# Antibody side-chain replacements at a helix-loop-helix site of an ArsR/SmtB regulator

A protein surface that mixes prolines and small aliphatic side chains with carboxylates and exposed backbone poses two problems for a binder. The nonpolar parts must be covered closely, and any polar group buried along with them needs a partner to take the place of water. The site studied here, a short loop and the helices around it, belonged to a bacterial metalloregulator of the ArsR/SmtB family of transcription factors.

Target sequence: MKGDAPPGPSCCPAPNTAQDLRPVEGREADEELAALAKAIAHPARVQILRILARKTSCICGDIVDELPLAQSTVSQHLKILKEAGLVRGEVDGPRVCYCIEPAALRRLKALVGGL

Starting antibody Fv: VH: DVQLQESGPSLVKPSQTLSLTCSVTGDSVYRNGWSWIRKFPGNRLEYMGFVYYWDETFYNPSLKSRISITRDTSKNQYYLDLNSVTTEDTATYYCANGNLKYWGQGTLVTVSA VL: DIVLTQSPATLSVTPGNSVSLSCRASQSISRNLHWYQQKSHESPRLLIKYASTLMSGIPSRFSGSGSGTDFTLSINSVETEDFGMYFCQQNQDDPRTFGGGTKLEIK

Predicted complex (target, then binder):
């Protein structure tokens, strides 16, 4: 029941193979696209997404190493991405581990494609 | 292997602008962040600021009105300009990468009449 | 600004003995504390990142510990090449700040 490993696998969502049949046009789709676009509208947040997309597992601490930003600034960017549903993060002892939400990234691509 | 090297004048008069160059090899100044740090007589280190990807900057509030950090990607260099210097700006100046793992050798700048 | 207070300011030690250097932060910085060594006429060298992670190429006699506000750099069996200045540095918040340093000198 309990795993030995801390939350790396538990903080990264399993692949969701179900098709997303939600519309890519209409009021709700437009609002969703605008929110996702706003969340990625910063070069540091794009760089964070590229770092996370290179890995299939959670990244703990490594993000700060690849950026010139203070931890509090990186955490602020990650919070914005997490609140938009593009990343997820879980506390792992003294630090937080992050991974990309693959379904959210696919949804963003579909919404852009619906334009 | 990232290497950084400072260059510029060793003597600057009060009220002038201190201008330094950091030449980088083994990485691109276009990407990541690039920092300036200084060490005063008496061994006090002060983080001055950085320039980041897309020309975002951070400047230490103690220097914000006087400091500018810029870059030239064609020469793979980045620069420090510190305006209106006084003798209190006498220090050894270092360039370093954004996470402060790689440092230049340092250059002593004396501000004196 | 986050103030880092290092103590002692000077530490005299006979080679072969072990020492500990202290760094205290004015507020919690989690594990976002890094240790540098600077020998005369050299640039700072990163020894320990994130409180306890030893950098590649640094001798195993160096170690770091702590979290929150209290941090320690330990040198087991000091060698003559270890004498110099030691600084702690935080990257929890900008501006990043350094401690005032500990001078490690021969007794």
């Amino acid at each position: 029941m309990k795993g030995d490993a801390p939350p790396g696998p538990s903080c990264c969502p399993a692949p969701n193979t179900a098709q997303d049949l939600r519309p890519v046009e209409g009021r709700e789709a437009d609002e969703e696209l605008a929110a996702l676009a706003k969340a990625i509208a910063h070069p540091a947040r794009v760089q964070i997404l590229r770092i996370l997309a290179r890995k299939t597992s959670c990244i703990c601490g490594d993000i700060v190493d690849e950026l010139p930003l203070a931890q509090s600034t990186v955490s602020q960017h990650l919070k914005i991405l997490k609140e938009a549903g593009l990343v997820r993060g879980e506390v792992d002892g003294p630090r937080v581990c992050y991974c990309i939400e693959p379904a959210a990234l696919r949804r963003l691509k579909a919404l852009v494609g619906g334009l | 292997d990232v290497q950084l090297q400072e260059s510029g004048p060793s003597l600057v008069k009060p009220s002038q602008t201190l201008s330094l160059t950091c030449s980088v090899t083994g990485d691109s100044v276009y990407r990541n962040g690039w920092s300036w740090i200084r060490k005063f007589p008496g061994n006090r280190l002060e983080y001055m600021g950085f320039v980041y990807y897309w020309d975002e900057t951070f400047y230490n509030p103690s220097l914000k009105s006087r400091i500018s950090i810029t870059r030239d990607t064609s020469k793979n260099q980045y620069y420090l300009d510190l305006n209106s210097v006084t003798t209190e700006d006498t220090a050894t100046y270092y360039c370093a990468n954004g996470n402060l793992k790689y440092w230049g050798q340092g250059t002593l700048v004396t501000v004196s009449a | 600004d986050i103030v880092l207070t290092q103590s002692p300011a000077t530490l005299s030690v006979t080679p072969g003995n072990s020492v500990s250097l202290s760094c205290r932060a004015s507020q919690s910085i989690s594990r976002n504390l890094h240790w540098y060594q600077q020998k005369s006429h050299e640039s700072p060298r990163l020894l320990i990142k994130y409180a306890s992670t030893l950098m590649s190429g640094i001798p195993s006699r160096f170690s770091g510990s702590g979290s929150g506000t209290d941090f320690t750099l330990s040198i087991n069996s000091v060698e003559t090449e270890d004498f110099g200045m030691y600084f702690c540095q935080q990257n929890q918040d900008d501006p990043r700040t350094f401690g005032g340093g500990t001078k490690l000198e021969i007794k």

All structures and binding effects below were computed, and however reasonable they appear, none was measured. The prefixes H: and L: mark the antibody's heavy and light chains, and target residues carry no prefix. Numbering is sequential along each chain and follows no antibody scheme. Each variant was built from and compared with the incumbent, the best design up to that point, beginning with the starting Fv.

## The P68 loop and its surroundings

The first variant combined H:Y52->H with L:N91->D, and its predicted affinity was lower. In the incumbent, H:Y52 of CDR-H2 lay against A44, P68 and L69 and hydrogen-bonded to Q47, while L:N91 of CDR-L3 paired its backbone with that of Q71. Histidine offers less nonpolar surface and aspartate adds a charge, but the variant could not be placed reliably, so neither explanation could be checked.

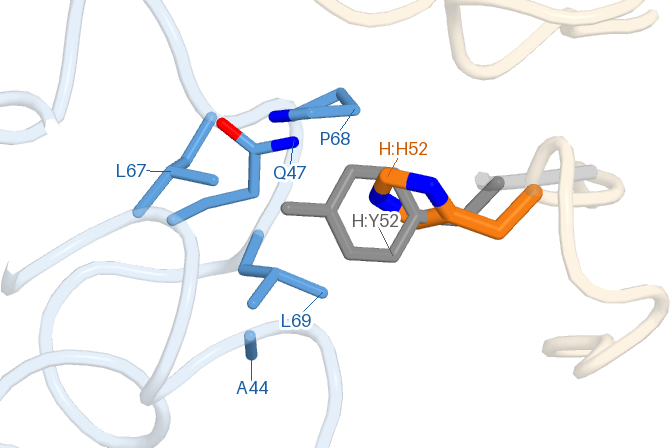
The H:Y52->H replacement is shown with A44, Q47, P68 and L69, with the old side chain gray, the new one orange and target residues blue, as in all close-ups. Here and below, any dashes link polar atoms that lie close in one sampled model; a bond that most other predictions lack is treated as absent in the text.

Together, H:G98->Y, L:D93->G and L:D94->E were predicted to weaken binding greatly. H:G98 of CDR-H3 had only grazed P68, and L:D94 had made marginal contact with A70 and T73. L:D93 had formed a hydrogen bond to S72, which called for a side chain that glycine lacks. No dependable model of the complex emerged, and the loss could not be assigned to any one replacement.

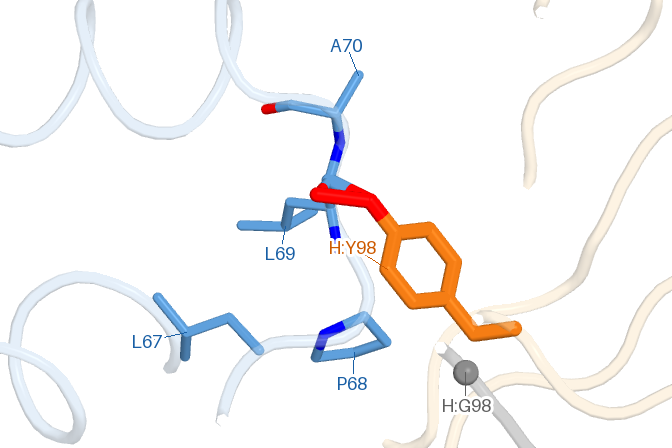
H:G98->Y is shown beside loop residues L67, P68, L69 and A70.

The pair H:Y52->E and H:G98->A was expected to reduce affinity. Glutamate put a carboxylate where an aromatic ring had covered A44, P68 and L69, and alanine added a methyl group near P68. Removing water from a charge on such a nonpolar patch is usually costly, although the binding geometry was too uncertain to confirm this.

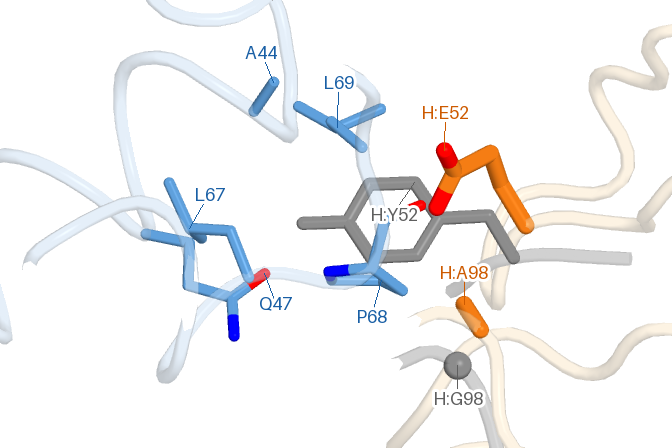
H:Y52->E and H:G98->A are shown with A44, Q47, P68 and L69.

Predicted affinity was also lower with H:G33->D and H:N99->S. H:G33 of CDR-H1 had sat at the fringe of P68, and H:N99 had hydrogen-bonded to the D65 backbone. The shorter serine may have fallen short of that partner, or the aspartate may have been repelled by the nearby acidic helix. The variant's position on the target remained unresolved.

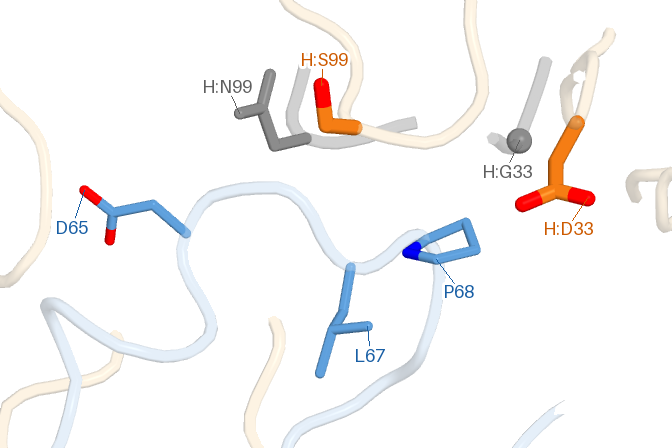
H:N99->S and H:G33->D are shown near D65, L67 and P68.

Combining H:G98->L with L:R96->V gave a much lower predicted affinity. L:R96 of CDR-L3 had donated a hydrogen bond to the P68 backbone, which a valine side chain cannot do. Leucine added bulk near the same proline. Without a trustworthy structure, the two effects could not be separated.

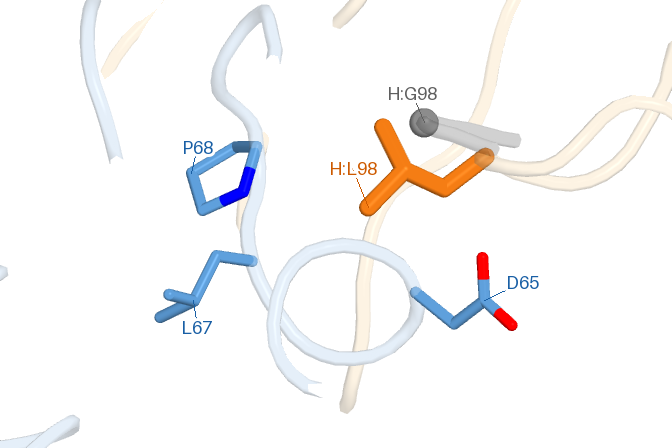
H:G98->L is shown with D65, L67 and P68.

## The flanking helices near P43 and Q71

H:Y53->L together with L:N32->Y was predicted to strengthen binding. H:Y53 had made no persistent contact, whereas leucine settled against P43 and Q47. In CDR-L1, tyrosine kept the contact that L:N32 had made with Q71, now with a broader side chain. H:W54 also gained contact with H42, while H:Y52 lost its hydrogen bond to Q47. Better coverage of the helices probably outweighed that loss, though neither replacement was tested alone. Both were carried forward in the new incumbent.

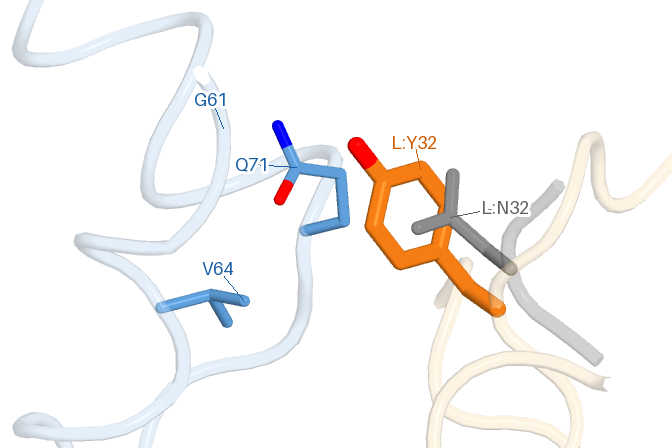
L:N32->Y is shown with G61, V64 and Q71.

The single replacement H:Y52->G lowered predicted affinity. Tyrosine had covered A44 and P68, whereas glycine made no lasting contact, and H:W54 lost touch with H42. Since the Q47 hydrogen bond was already absent, the ring's likely value lay in bridging helix and loop. This reading also fitted the earlier histidine and glutamate variants.

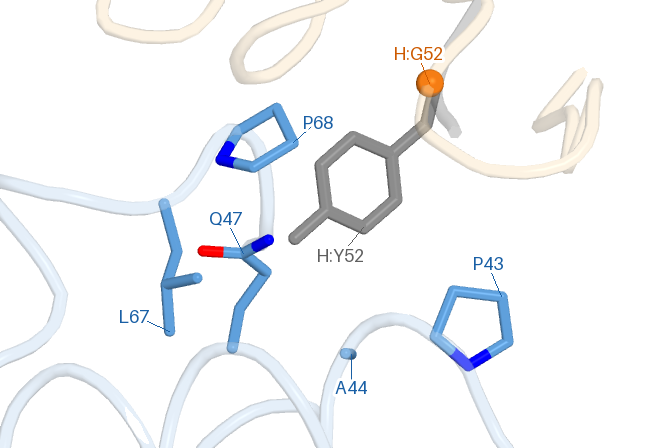
H:Y52->G is shown with P43, A44, Q47, L67 and P68.

A variant carrying H:N32->W and L:Q92->L was expected to reduce affinity. H:N32 had lacked a stable contact, and tryptophan merely brushed Q47 and E66. Leucine preserved the hydrogen bonds that the L:Q92 backbone made with Q71 and S72, and added packing on Q71. The contact between H:W54 and H42 disappeared, but overall the contacts offered no clear explanation.

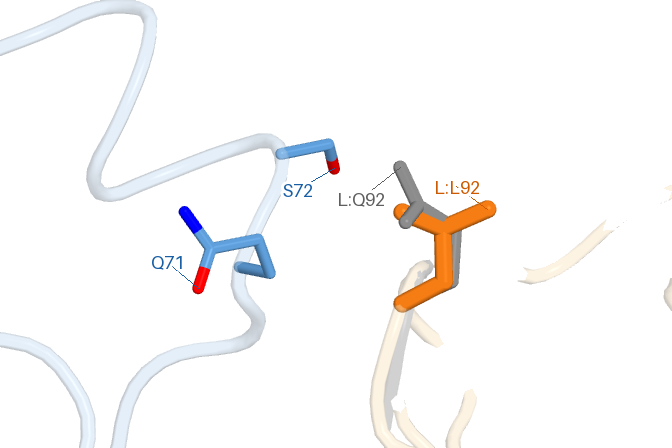
L:Q92->L is shown beside Q71 and S72.

## Polar contacts of the light chain

With H:G98->S, L:R31->P and L:D93->G, predicted affinity fell sharply. L:R31 of CDR-L1 had formed a salt bridge with D62 and a hydrogen bond to the G61 backbone, although it also lay near the like-charged R95. Proline could supply neither bond and would constrain the loop. Glycine again removed the side chain that bonded to S72, while serine added a hydroxyl near P68. These costs were plausible but unconfirmed, as no reliable binding mode was found.

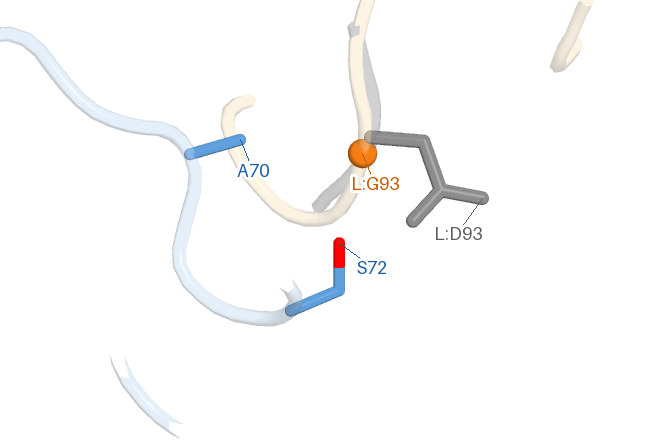
L:D93->G is shown with A70 and S72.

On its own, L:R96->W was predicted to weaken binding. Arginine had hydrogen-bonded to the P68 backbone and rested against A70. Tryptophan spread across P68, L69 and A70 but lost that bond. The wider contact apparently did not compensate for leaving a backbone carbonyl without its donor, an inference consistent with the valine variant.

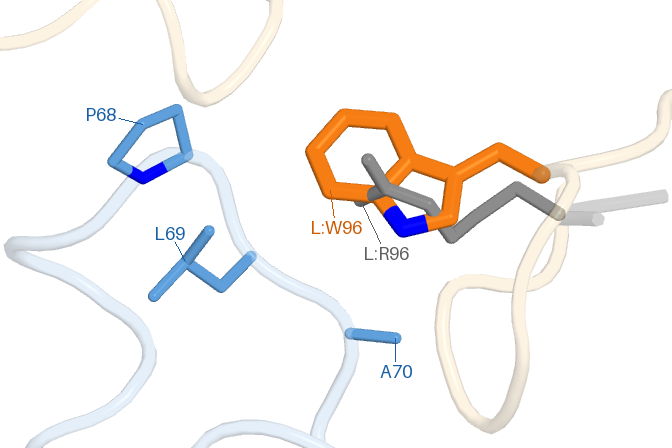
L:R96->W is shown against P68, L69 and A70.

## Side chains around P43, P68 and L69

Two prolines, H:F50->P and H:G98->P, were expected to reduce affinity severely. The first removed the CDR-H2 ring that lay on L69, and the second replaced the flexible glycine near P68. Lost packing or distorted backbones could have been responsible, but the modelled complex was too uncertain to say.

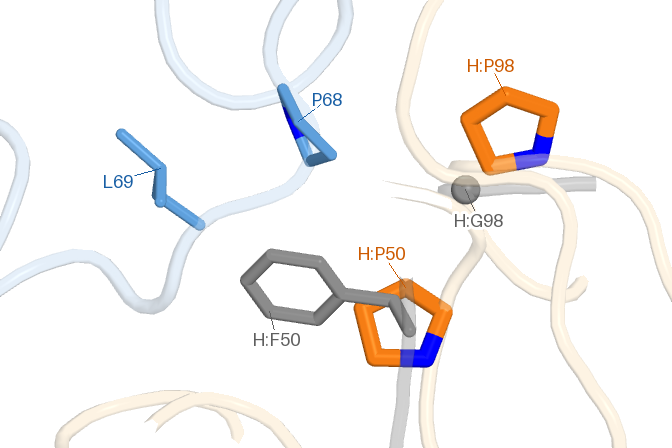
H:F50->P and H:G98->P are shown with P68 and L69.

Introduced alone, H:G98->Y was expected to enhance affinity. Where glycine had only skimmed P68, tyrosine packed against E66, L67 and P68, probably filling unused space with a flat ring that suited the proline. The earlier variant containing this tyrosine had also altered L:D93 and L:D94, so its loss probably arose there, although the background differed too. This variant became the incumbent.

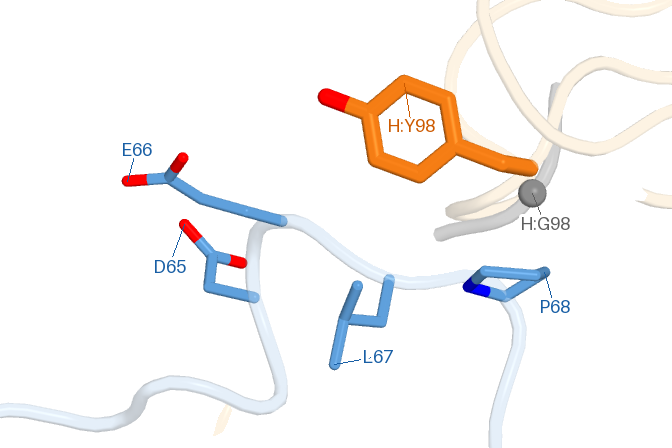
H:G98->Y is shown with D65, E66, L67 and P68.

Predicted affinity was higher with H:Y30->S, H:W54->L and L:R96->K. Neither residue at H:30 made steady contact. Leucine at H:54 stayed on P43 but gave up H42, suggesting that this contact was dispensable. Lysine lost the packing on A70 yet, unlike tryptophan, kept the hydrogen bond to the P68 backbone. Elsewhere, L:Y32 gained contact with V64, and L:N91 formed a hydrogen bond to the L69 backbone. The smaller side chains may have allowed a closer fit, but no single one could be credited. All three passed into the incumbent.

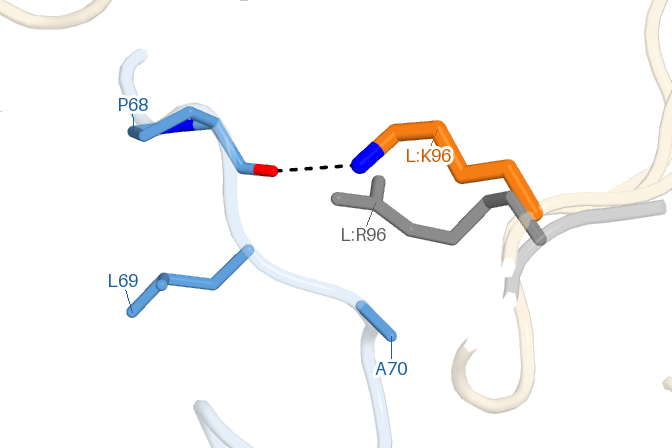
L:R96->K is shown with P68, L69 and A70.

The combination of H:Y52->D, H:L53->M and L:D93->A was predicted to weaken binding drastically. H:Y52 had covered P43, A44 and P68, H:L53 had met P43 and Q47, and L:D93 had bonded to S72. Methionine retained nonpolar character, but aspartate brought charge to a nonpolar patch and alanine had no hydrogen-bonding side chain. The variant did not dock convincingly, so these remained only possible causes.

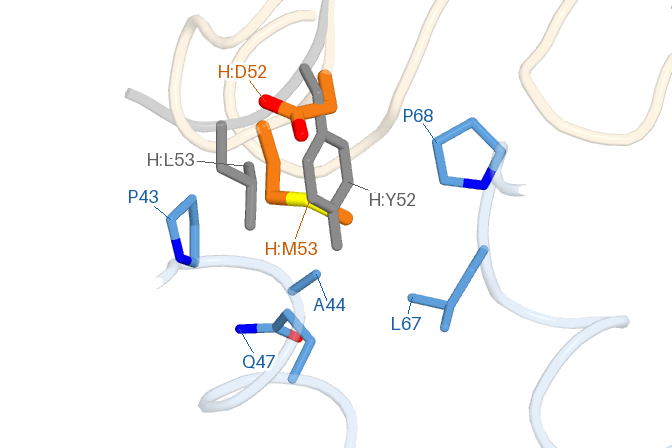
H:L53->M and H:Y52->D are shown near P43, A44, Q47 and P68, with the variant laid onto the earlier design's pose.

H:F50->Y left predicted affinity essentially unchanged. Both rings packed on P68 and L69, and the added hydroxyl found no partner on the target. The incumbent, with phenylalanine, was retained.

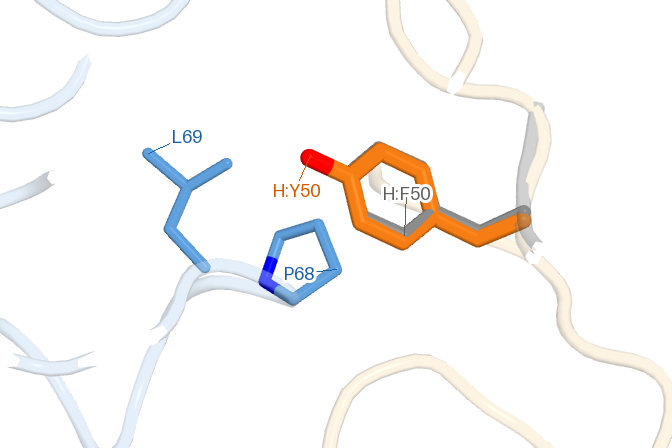
H:F50->Y is shown against P68 and L69.

## The resulting design

The best design carried H:Y30->S, H:Y53->L, H:W54->L, H:G98->Y, L:N32->Y and L:R96->K. Its predicted affinity was far higher than that of the starting Fv, and its interface was modelled with moderate confidence.

Final antibody Fv: VH: DVQLQESGPSLVKPSQTLSLTCSVTGDSVSRNGWSWIRKFPGNRLEYMGFVYLLDETFYNPSLKSRISITRDTSKNQYYLDLNSVTTEDTATYYCANYNLKYWGQGTLVTVSA VL: DIVLTQSPATLSVTPGNSVSLSCRASQSISRYLHWYQQKSHESPRLLIKYASTLMSGIPSRFSGSGSGTDFTLSINSVETEDFGMYFCQQNQDDPKTFGGGTKLEIK

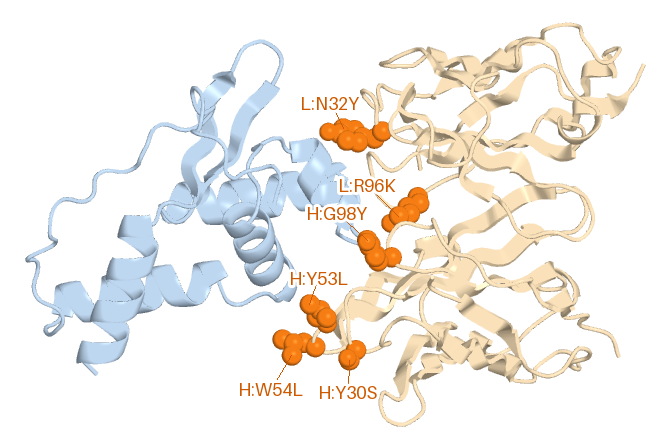
The whole final complex is shown with the target pale blue, the binder pale orange and the side chains that differ from the start as orange spheres.

## What the site favored

The predictions favored aromatic cover over the target loop and the adjoining helices: phenylalanine or tyrosine at H:50 for P68 and L69, tyrosine at H:52 for P43, A44 and P68, and tyrosine at H:98 for E66 through P68. Leucines at H:53 and H:54 beside P43, and tyrosine at L:32 against V64 and Q71, were favored as parts of combinations.

Around this core, the models favored polar partners, notably lysine or arginine at L:96 to donate a hydrogen bond to the P68 backbone. D65 was held by H:N99, L:Y50 and a salt bridge from framework residue L:K49, while H:N32 bonded to the E66 backbone. The backbones of L:N91 and L:Q92 paired with Q71 and S72, and L:D93 also bonded to S72.

The predictions argued against removing the H:52 ring or trading the L:96 donor for nonpolar bulk. Variants that put an acid at H:52, introduced prolines into the binding loops or removed the L:D93 carboxylate were also disfavored, although those replacements were only ever tested alongside others.